The surface covered by this nanobody belongs to the protein component of ribonuclease P from Gammaproteobacteria. It runs from a short helix, across the face of a β-sheet, to the loops at the sheet's edge. All structures and binding outcomes described here are computer predictions, not measurements.

Target sequence: MTNAVSALSLPKCARLLHSSEFNKVFQDTRLRVSKSAFLVLGNRNDLNRSRLGLIIGRKVASSAVKRNSIKRIIRESFRHISLESLDIIVLARPSSINFAKADLRGILDTLFIELKSKSRHL

Starting nanobody: QVKLEESGGGLVQAGGSLRLSCAASGRTFDIEMAGWFRQTPGKERELVAAIFEDAEITHYADSVKGRFTISRDNAKSTVYLQMNSLKPEDTAVYYCAAQLSSSDSRYWGPGTQVTVSS

In silico complex, binder last:
């Protein structure tokens, strides 16, 4: 692993992919942070890595370009924070389409920092 | 505080349908997530379905996908679970749950029994 590149990538193993993985977080939500355009839910997993799941409804982003932009911003923010063994779901609220990219990024960075702080008390 | 009360449970034959309702009262305007959970004796509560403040955003347990539909009516502060093609393994006490944007606590109803006979 190189020092800069591989630690920041979001590979398939850092993603929630299956319904059952999402269900586990919904079933036992131990972490919740919310601000403006986003709701973040989470719980501990038994892995040596954190995983990210995304929920972006069609009403949130009426075009694939907007949906993909919001997904990219969420993944980029997640990639730059060091979370310990958490399964995380980020839900983009309809209001997310009304924010500039920099504002969305700032909101997410704040939420993930708060999430990290809360996770230390699990 | 939010108070939740389930209704619509009962006895039904396999292949039948039931519609559960969960009426919320109190500080209901900021319910950001609601859901239905079920519990059989000796097991932990398990998720059946969840719905978010954007009612098009829903999530289902694999065992109920295609058979159950969660919905909400914000004007009535009510969450519904339409249960079709019921199976004996769906027999359980069904609990409504809600999570407010203003609270980290999850609120629960007292539960309603659903019994599916073969």

Residues are numbered sequentially along each chain, not by an antibody scheme. The target's helix presents F22, N23, F26 and Q27, its strands present R32, L39, L41, I55 and L91, and its loops present T29, G57 and R93. Each trial mutates the current lead, initially the starting nanobody, and is compared with it.

## Trial 1: positions 55 and 106

What is your call on A to E at position 55 with R to Y at position 106: keep, cut or indifferent? Cut; predicted binding worsens sharply.

In the lead, A55 in CDR2 has no lasting hold on the target, while R106 in CDR3 hydrogen-bonds to target T29 and the backbone of F26. The variant cannot be placed reliably, so its contacts are unknown. Losing the arginine is a plausible cause, but this pair cannot separate the mutations.

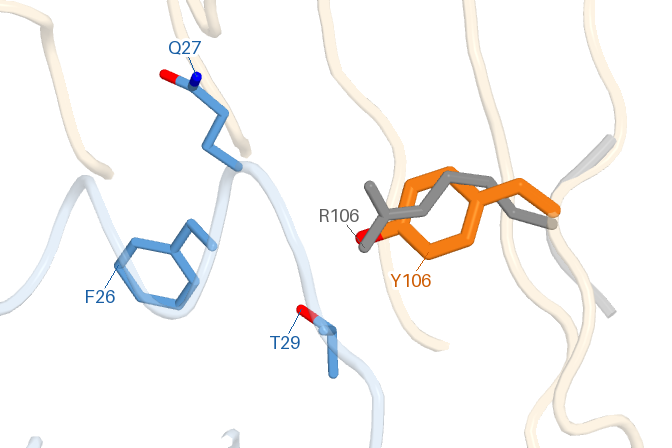
R to Y at 106, overlaid on the lead's pose, with the old side chain gray, the new one orange and target F26, Q27 and T29 blue. In every panel, a dashed line is a polar contact in that particular model; the discussion ignores those that don't recur across predictions.

## Trial 2: positions 100 and 101

Does the variant with L to E at position 100 and S to T at position 101 retain less affinity than the current lead? Yes, it is predicted to retain less.

CDR3 position 100 only grazes target R32, and the new acid forms no salt bridge there. The backbone hydrogen bond between binder S101 and R32 disappears with threonine, and binder D104 loses its salt bridge to target K118. The loop may be sitting less favorably.

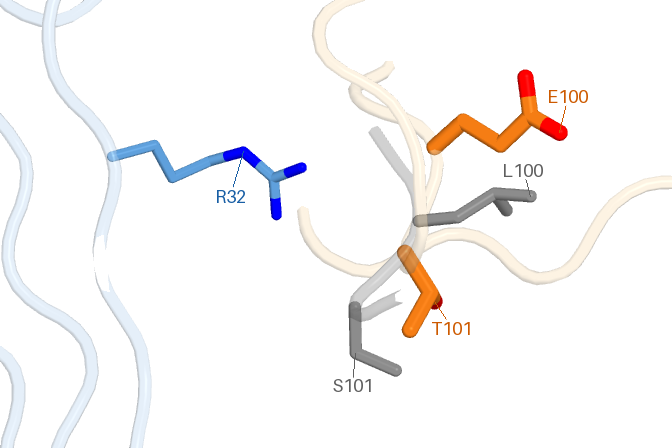
L to E at 100 and S to T at 101, with target R32.

## Trial 3: positions 54, 101 and 106

Would D to N at position 54, S to N at position 101 and R to F at position 106 compromise the binder's hold? Yes, severely, according to the prediction.

The original residues meet target P94, R32 and the F26–T29 stretch, respectively. No dependable pose emerges for the variant. Phenylalanine's side chain cannot donate arginine's hydrogen bonds, though the other mutations may contribute.

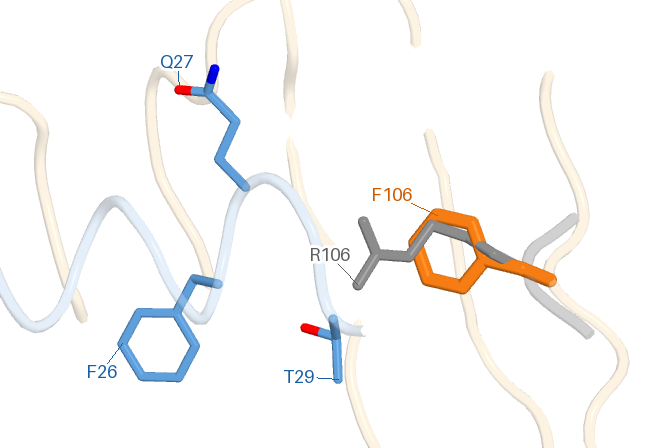
R to F at 106, overlaid on the lead's pose, with target F26, Q27 and T29.

## Trial 4: positions 52, 57 and 104

Would F to L at position 52, I to P at position 57 and D to T at position 104 make binding weaker or stronger? Probably neither; the predictions are roughly equal.

In CDR2, leucine gives up F52's close fit against target F26, L39 and L91, and proline trades target G57 and L91 for I55 and I56. Threonine drops D104's salt bridges to target R32 and K118. Meanwhile binder M33 reaches target L41 and binder H59 reaches I55, perhaps offsetting the losses. The lead is unchanged.

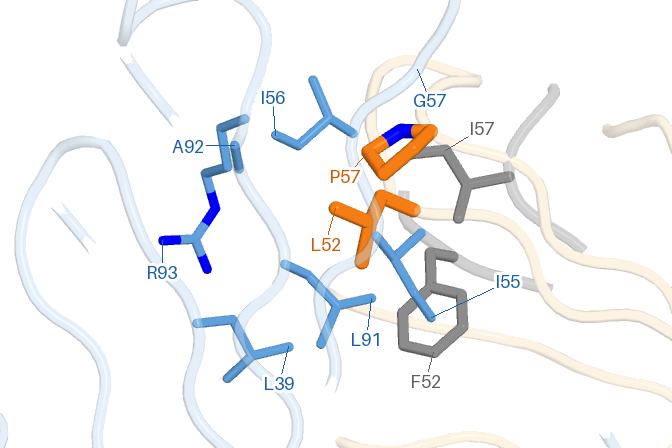
F to L at 52 and I to P at 57, with target L39, I55, I56, G57, L91 and R93.

## Trial 5: positions 53 and 57

Would E to D at position 53 with I to R at position 57 tighten or loosen the grip? Loosen it greatly, the prediction says.

Binder E53 pairs with target R93, and binder I57 rests against target G57 and L91. The variant's placement is too uncertain to read. Aspartate may be too short for that pairing, or arginine may be unwelcome on a nonpolar patch near R93's positive charge.

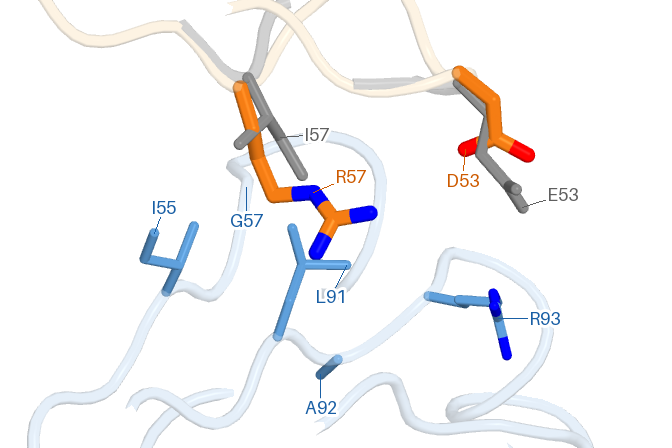
E to D at 53 and I to R at 57, overlaid on the lead's pose, with target I55, G57, L91 and R93.

## Trial 6: position 106

Does R to Y at position 106, on its own, push affinity up or down? Predicted affinity goes far down.

Again there is no trustworthy pose, so this mutation is enough to account for trial 1. Tyrosine can hydrogen-bond, but its rigid ring and lone hydroxyl apparently cannot replace arginine's flexible reach to target T29 and the F26 backbone.

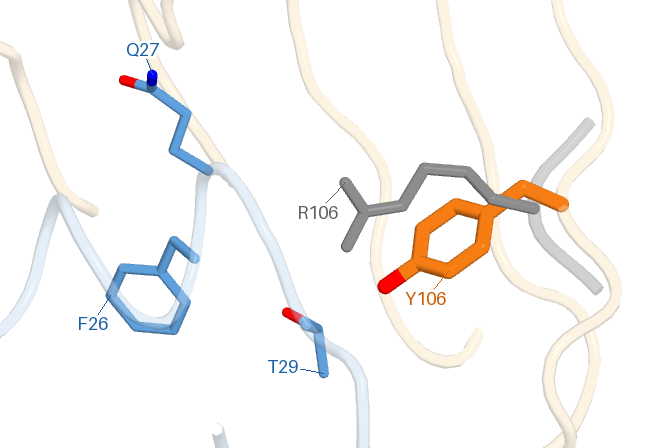
R to Y at 106, overlaid on the lead's pose, with target F26, Q27 and T29.

## Trial 7: position 106

Keep, cut or indifferent: how do you judge R to G at position 106? Cut; modelled binding is much worse.

Glycine removes the side chain that bonds to target F26 and T29, and the binder finds no convincing position. Since the smallest residue fares as badly as tyrosine, crowding alone is an unlikely explanation.

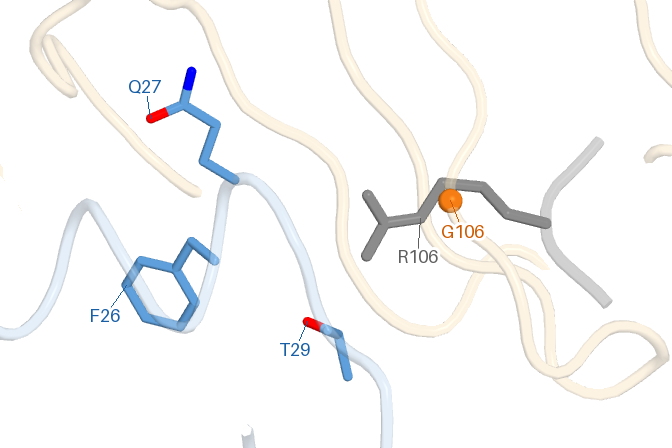
R to G at 106, with target F26, Q27 and T29.

## Trial 8: position 99

Does Q to W at position 99 leave less affinity than the current lead has? Yes, predicted affinity drops.

Glutamine in CDR3 lies against target R32, whereas tryptophan merely brushes F26 and T29. Binder R106 also loses its hydrogen bond to T29, and binder D104 its salt bridge to target K118. The large ring seems to disturb its neighbors while contributing little.

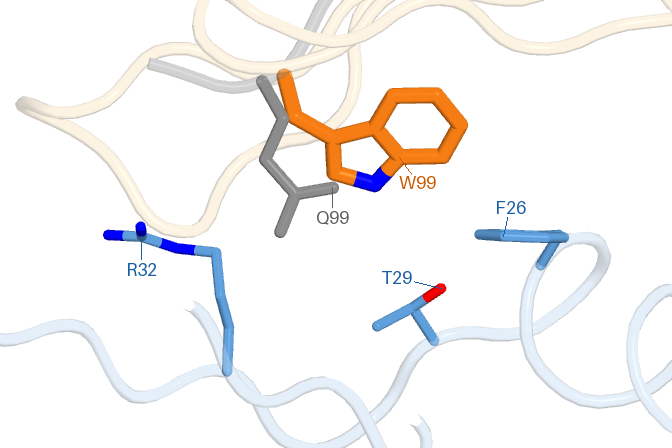
Q to W at 99, with target F26, T29 and R32.

## Trial 9: positions 101 and 103

Would S to F at position 101 with S to D at position 103 compromise the hold? Yes, it is expected to weaken.

Position 101 keeps its backbone hydrogen bond to target R32, and aspartate at 103 stays as marginal to R32 as serine is. Binder L100 gains a backbone bond to R32, while binder E53 loses its salt bridge to target R93. These mixed changes do not clearly explain the decline.

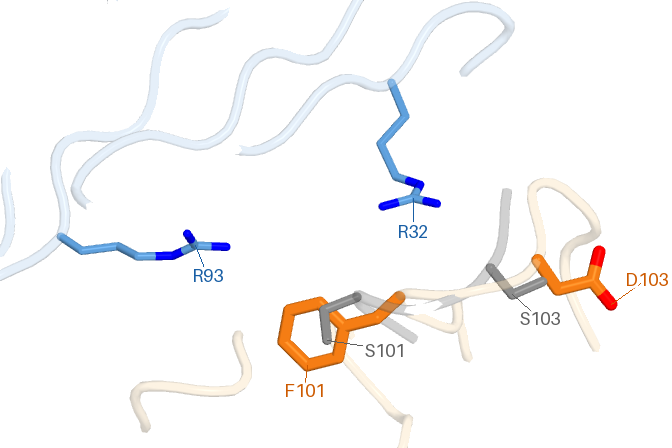
S to F at 101 and S to D at 103, with target R32 and R93.

## Trial 10: positions 100, 101 and 103

With L to W at position 100 and S to N at positions 101 and 103, would the variant bind weaker or stronger than the current lead? Weaker, as computed.

All these positions lose touch with target R32, including the backbone hydrogen bond from 101. Binder D54 also leaves target P94, and binder D104 leaves K118. This part of CDR3 appears to disengage.

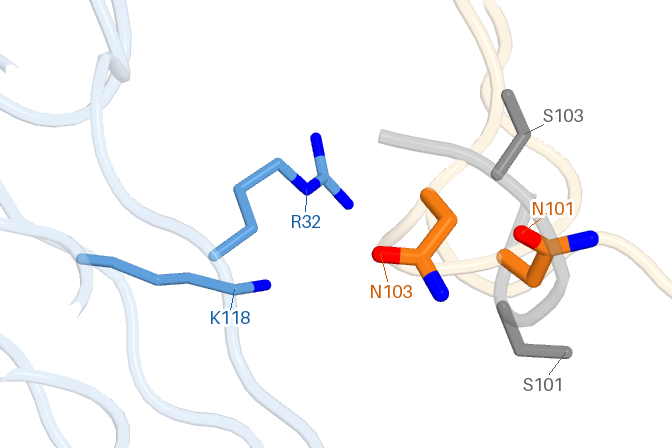
S to N at 101 and 103, with target R32 and K118.

## Trial 11: position 100

Would L to G at position 100 tighten or loosen the grip? The predicted grip loosens.

Both residues only skim target R32, yet binder E53 and D104 lose their salt bridges to target R93 and K118. Leucine may help shape CDR3, which would fit the declines in trials 2 and 10, where it is also replaced.

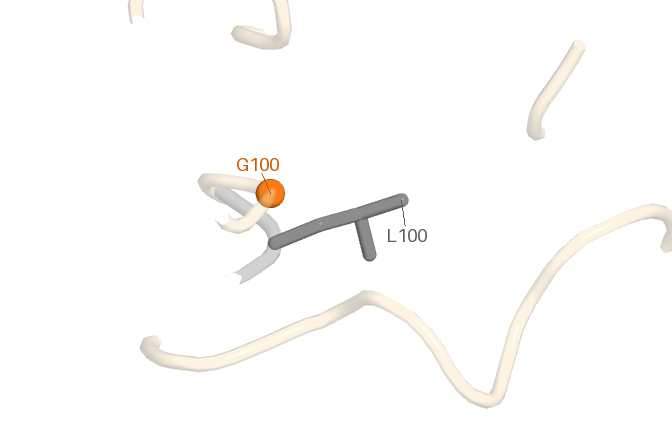
L to G at 100, with no target residue near enough to draw.

## Trial 12: position 106

Which way does R to I at position 106 move affinity? Steeply down, by prediction.

Isoleucine offers no side-chain hydrogen bonds to target F26 or T29, and no reliable complex results. With aromatic, tiny and branched replacements all faring alike, arginine's long, charged hydrogen-bond donor looks like the important feature.

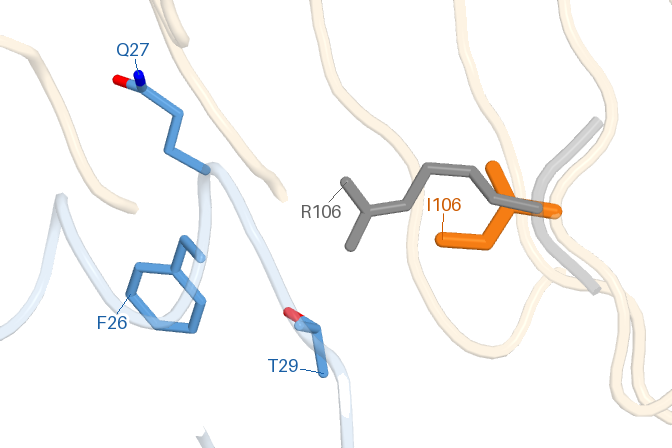
R to I at 106, overlaid on the lead's pose, with target F26, Q27 and T29.

## Trial 13: positions 29, 101 and 104

What is your call on F to S at position 29, S to K at position 101 and D to L at position 104? Keep; predicted binding improves, and this variant becomes the current lead.

Leucine exchanges D104's salt bridges for a snug fit along target T29, R30, L31 and R32. Lysine lies against R32 in place of serine's backbone bond, while CDR1 position 29 has no persistent contact before or after. Binder E32 and E53 both lose their salt bridges to target R93. Broader packing along the strand may outweigh the lost charge pairs, though no mutation is tested alone.

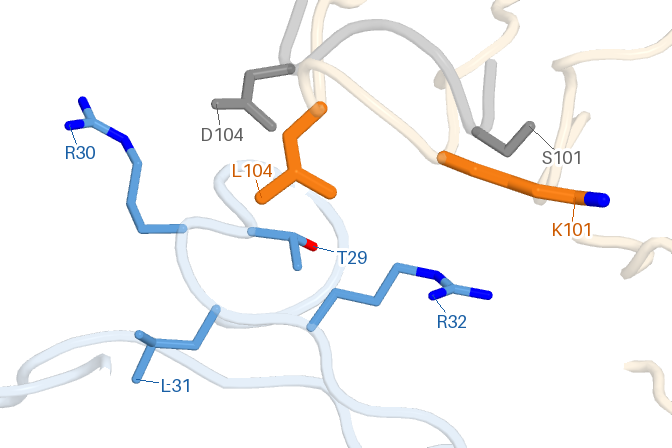
D to L at 104 and S to K at 101, with target T29 through R32 and the earlier binder overlaid on the variant's pose.

## Trial 14: positions 32, 56 and 104

Does the variant with E to V at position 32, E to R at position 56 and L to R at position 104 retain less affinity than the current lead? Yes, the modelled affinity is lower.

Valine in CDR1 still touches target R32 but cannot form glutamate's salt bridge. Arginine at 56 forfeits a salt bridge to target K59, and arginine at 104 keeps only faint contact with target T29 and R30. Each mutation makes the binder more positive against a basic surface, so repulsion may add to these losses.

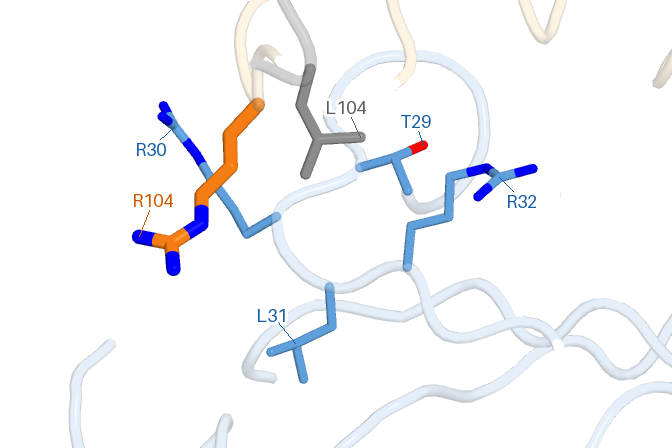
L to R at 104, with target T29, R30, L31 and R32.

## Trial 15: positions 56 and 57

Would E to Q at position 56 with I to Q at position 57 compromise the hold? Unlikely; the hold is predicted to tighten, and both mutations enter the current lead.

Position 56 lets go of target K59 and P94. Binder Q57 keeps isoleucine's contact with target L91, adds I55 and V60, and hydrogen-bonds to the backbone of target G57 and A92. Binder F52 also reaches target I55. Glutamine's nonpolar stem and amide tip seem suited to a greasy patch bordered by exposed backbone, although the pair is only tested together.

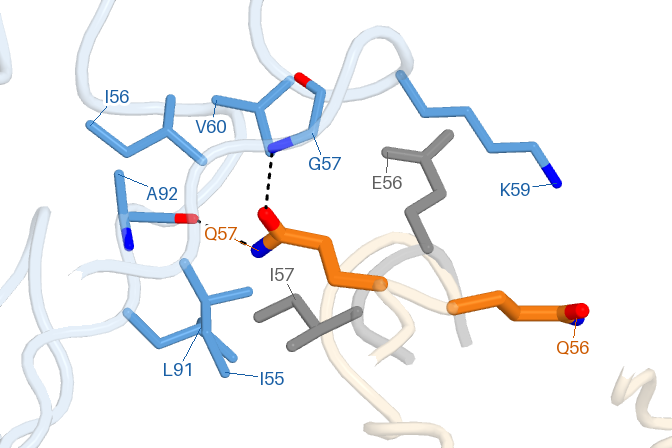
E to Q at 56 and I to Q at 57, with target I55, G57, K59, V60, L91 and A92.

## Trial 16: position 33

Would M to Y at position 33 give weaker or stronger binding than the current lead? Stronger, the prediction indicates, so the tyrosine is carried forward.

Methionine in CDR1 simply leans on target F26. Tyrosine keeps that contact, extends to target L41, and hydrogen-bonds to T29 and the F26 backbone. This lone mutation earns the credit, probably because its ring covers nonpolar surface while its hydroxyl reaches the polar rim.

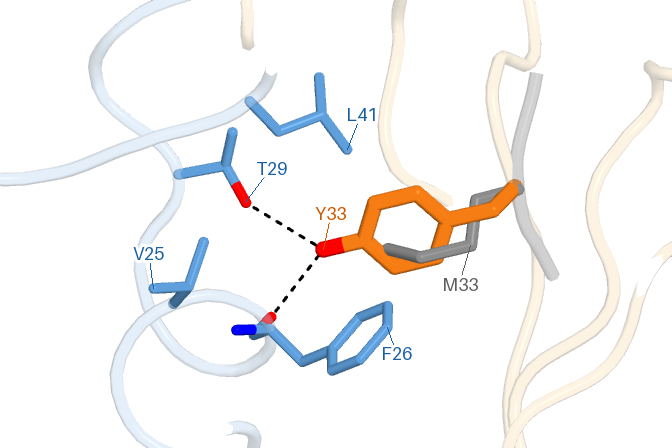
M to Y at 33, with target V25, F26, T29 and L41.

## Trial 17: positions 33, 52 and 58

Would Y to Q at position 33, F to Y at position 52 and T to N at position 58 tighten or loosen the grip? A major loosening is predicted.

Glutamine loses Y33's hydrogen bonds and hardly reaches target F26. Tyrosine at 52 keeps target F26, L41 and L91 but loses L39 and I55, and position 58 gives up its slight touch on I55. Binder F37 and A50 also leave F26. The hydrophobic center seems to fit less closely, though the blame cannot be divided.

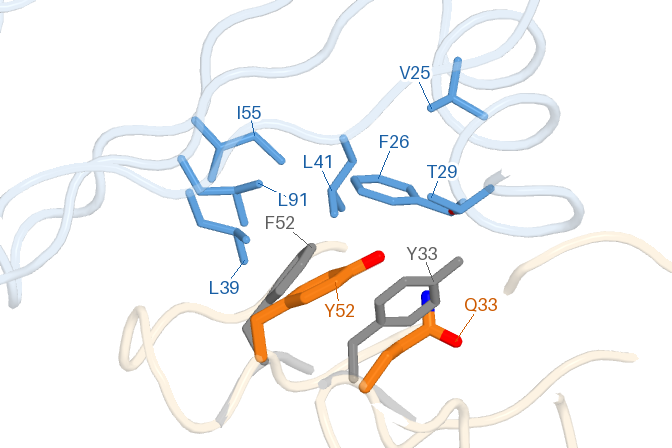
Y to Q at 33 and F to Y at 52, with target F26, T29, L39, L41, I55 and L91.

## Trial 18: position 32

Does E to L at position 32 push affinity up or down? Down by a wide margin, as modelled.

Leucine preserves the contact with target L39 but loses the salt bridge to target R32. Binder K101 and L104 stop resting against that arginine, although K101 gains a backbone bond to it. Glutamate may hold R32 in place for CDR3, which also fits the decline with valine in trial 14.

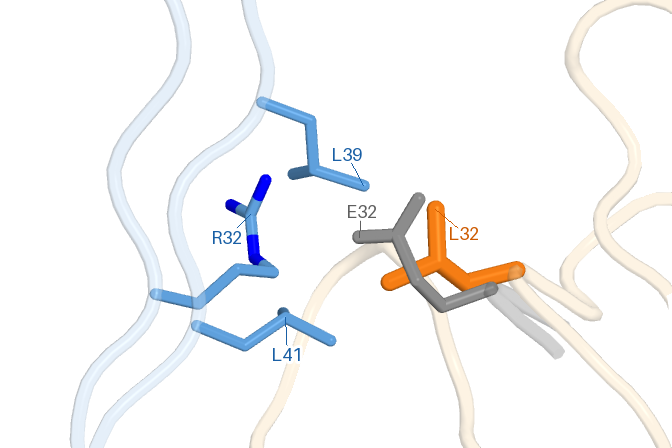
E to L at 32, with target R32, L39 and L41.

## What this target wants

The best design comes from trial 16 and is predicted to bind far better than the start, with a confidently modelled interface. It carries S29, Y33, Q56, Q57, K101 and L104.

Final nanobody: QVKLEESGGGLVQAGGSLRLSCAASGRTSDIEYAGWFRQTPGKERELVAAIFEDAQQTHYADSVKGRFTISRDNAKSTVYLQMNSLKPEDTAVYYCAAQLKSSLSRYWGPGTQVTVSS

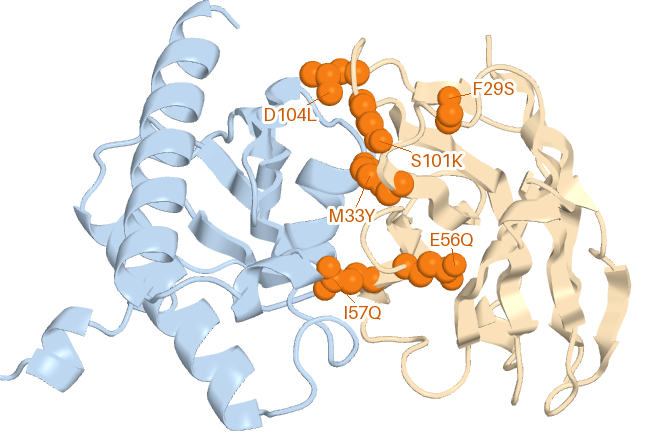
The final complex, with the target pale blue, the binder pale orange and the mutated side chains as orange spheres.

The predictions favor a hydrophobic center with well-placed polar groups around it. Binder Y33, F37, L47, A50, F52 and H59 surround target F26, with F52 extending across the sheet. Single mutations give the firmest guidance: arginine at 106 to bond with the target backbone around F26, glutamate at 32 to pair with target R32, and tyrosine at 33 to combine packing with hydrogen bonds.

Combined mutations support, less directly, glutamine at 57 to reach the backbone of target G57 and A92, and leucine at 104 with lysine at 101 to lie along the R32 strand.

The predictions argue against replacing binder R106 or E32, putting tryptophan at 99 or removing leucine from 100. Arginine at 56, 57 or 104 appears only in poorer variants. Not every salt bridge needs preserving, since those made by binder E53, E56 and D104 all disappear as predicted binding improves.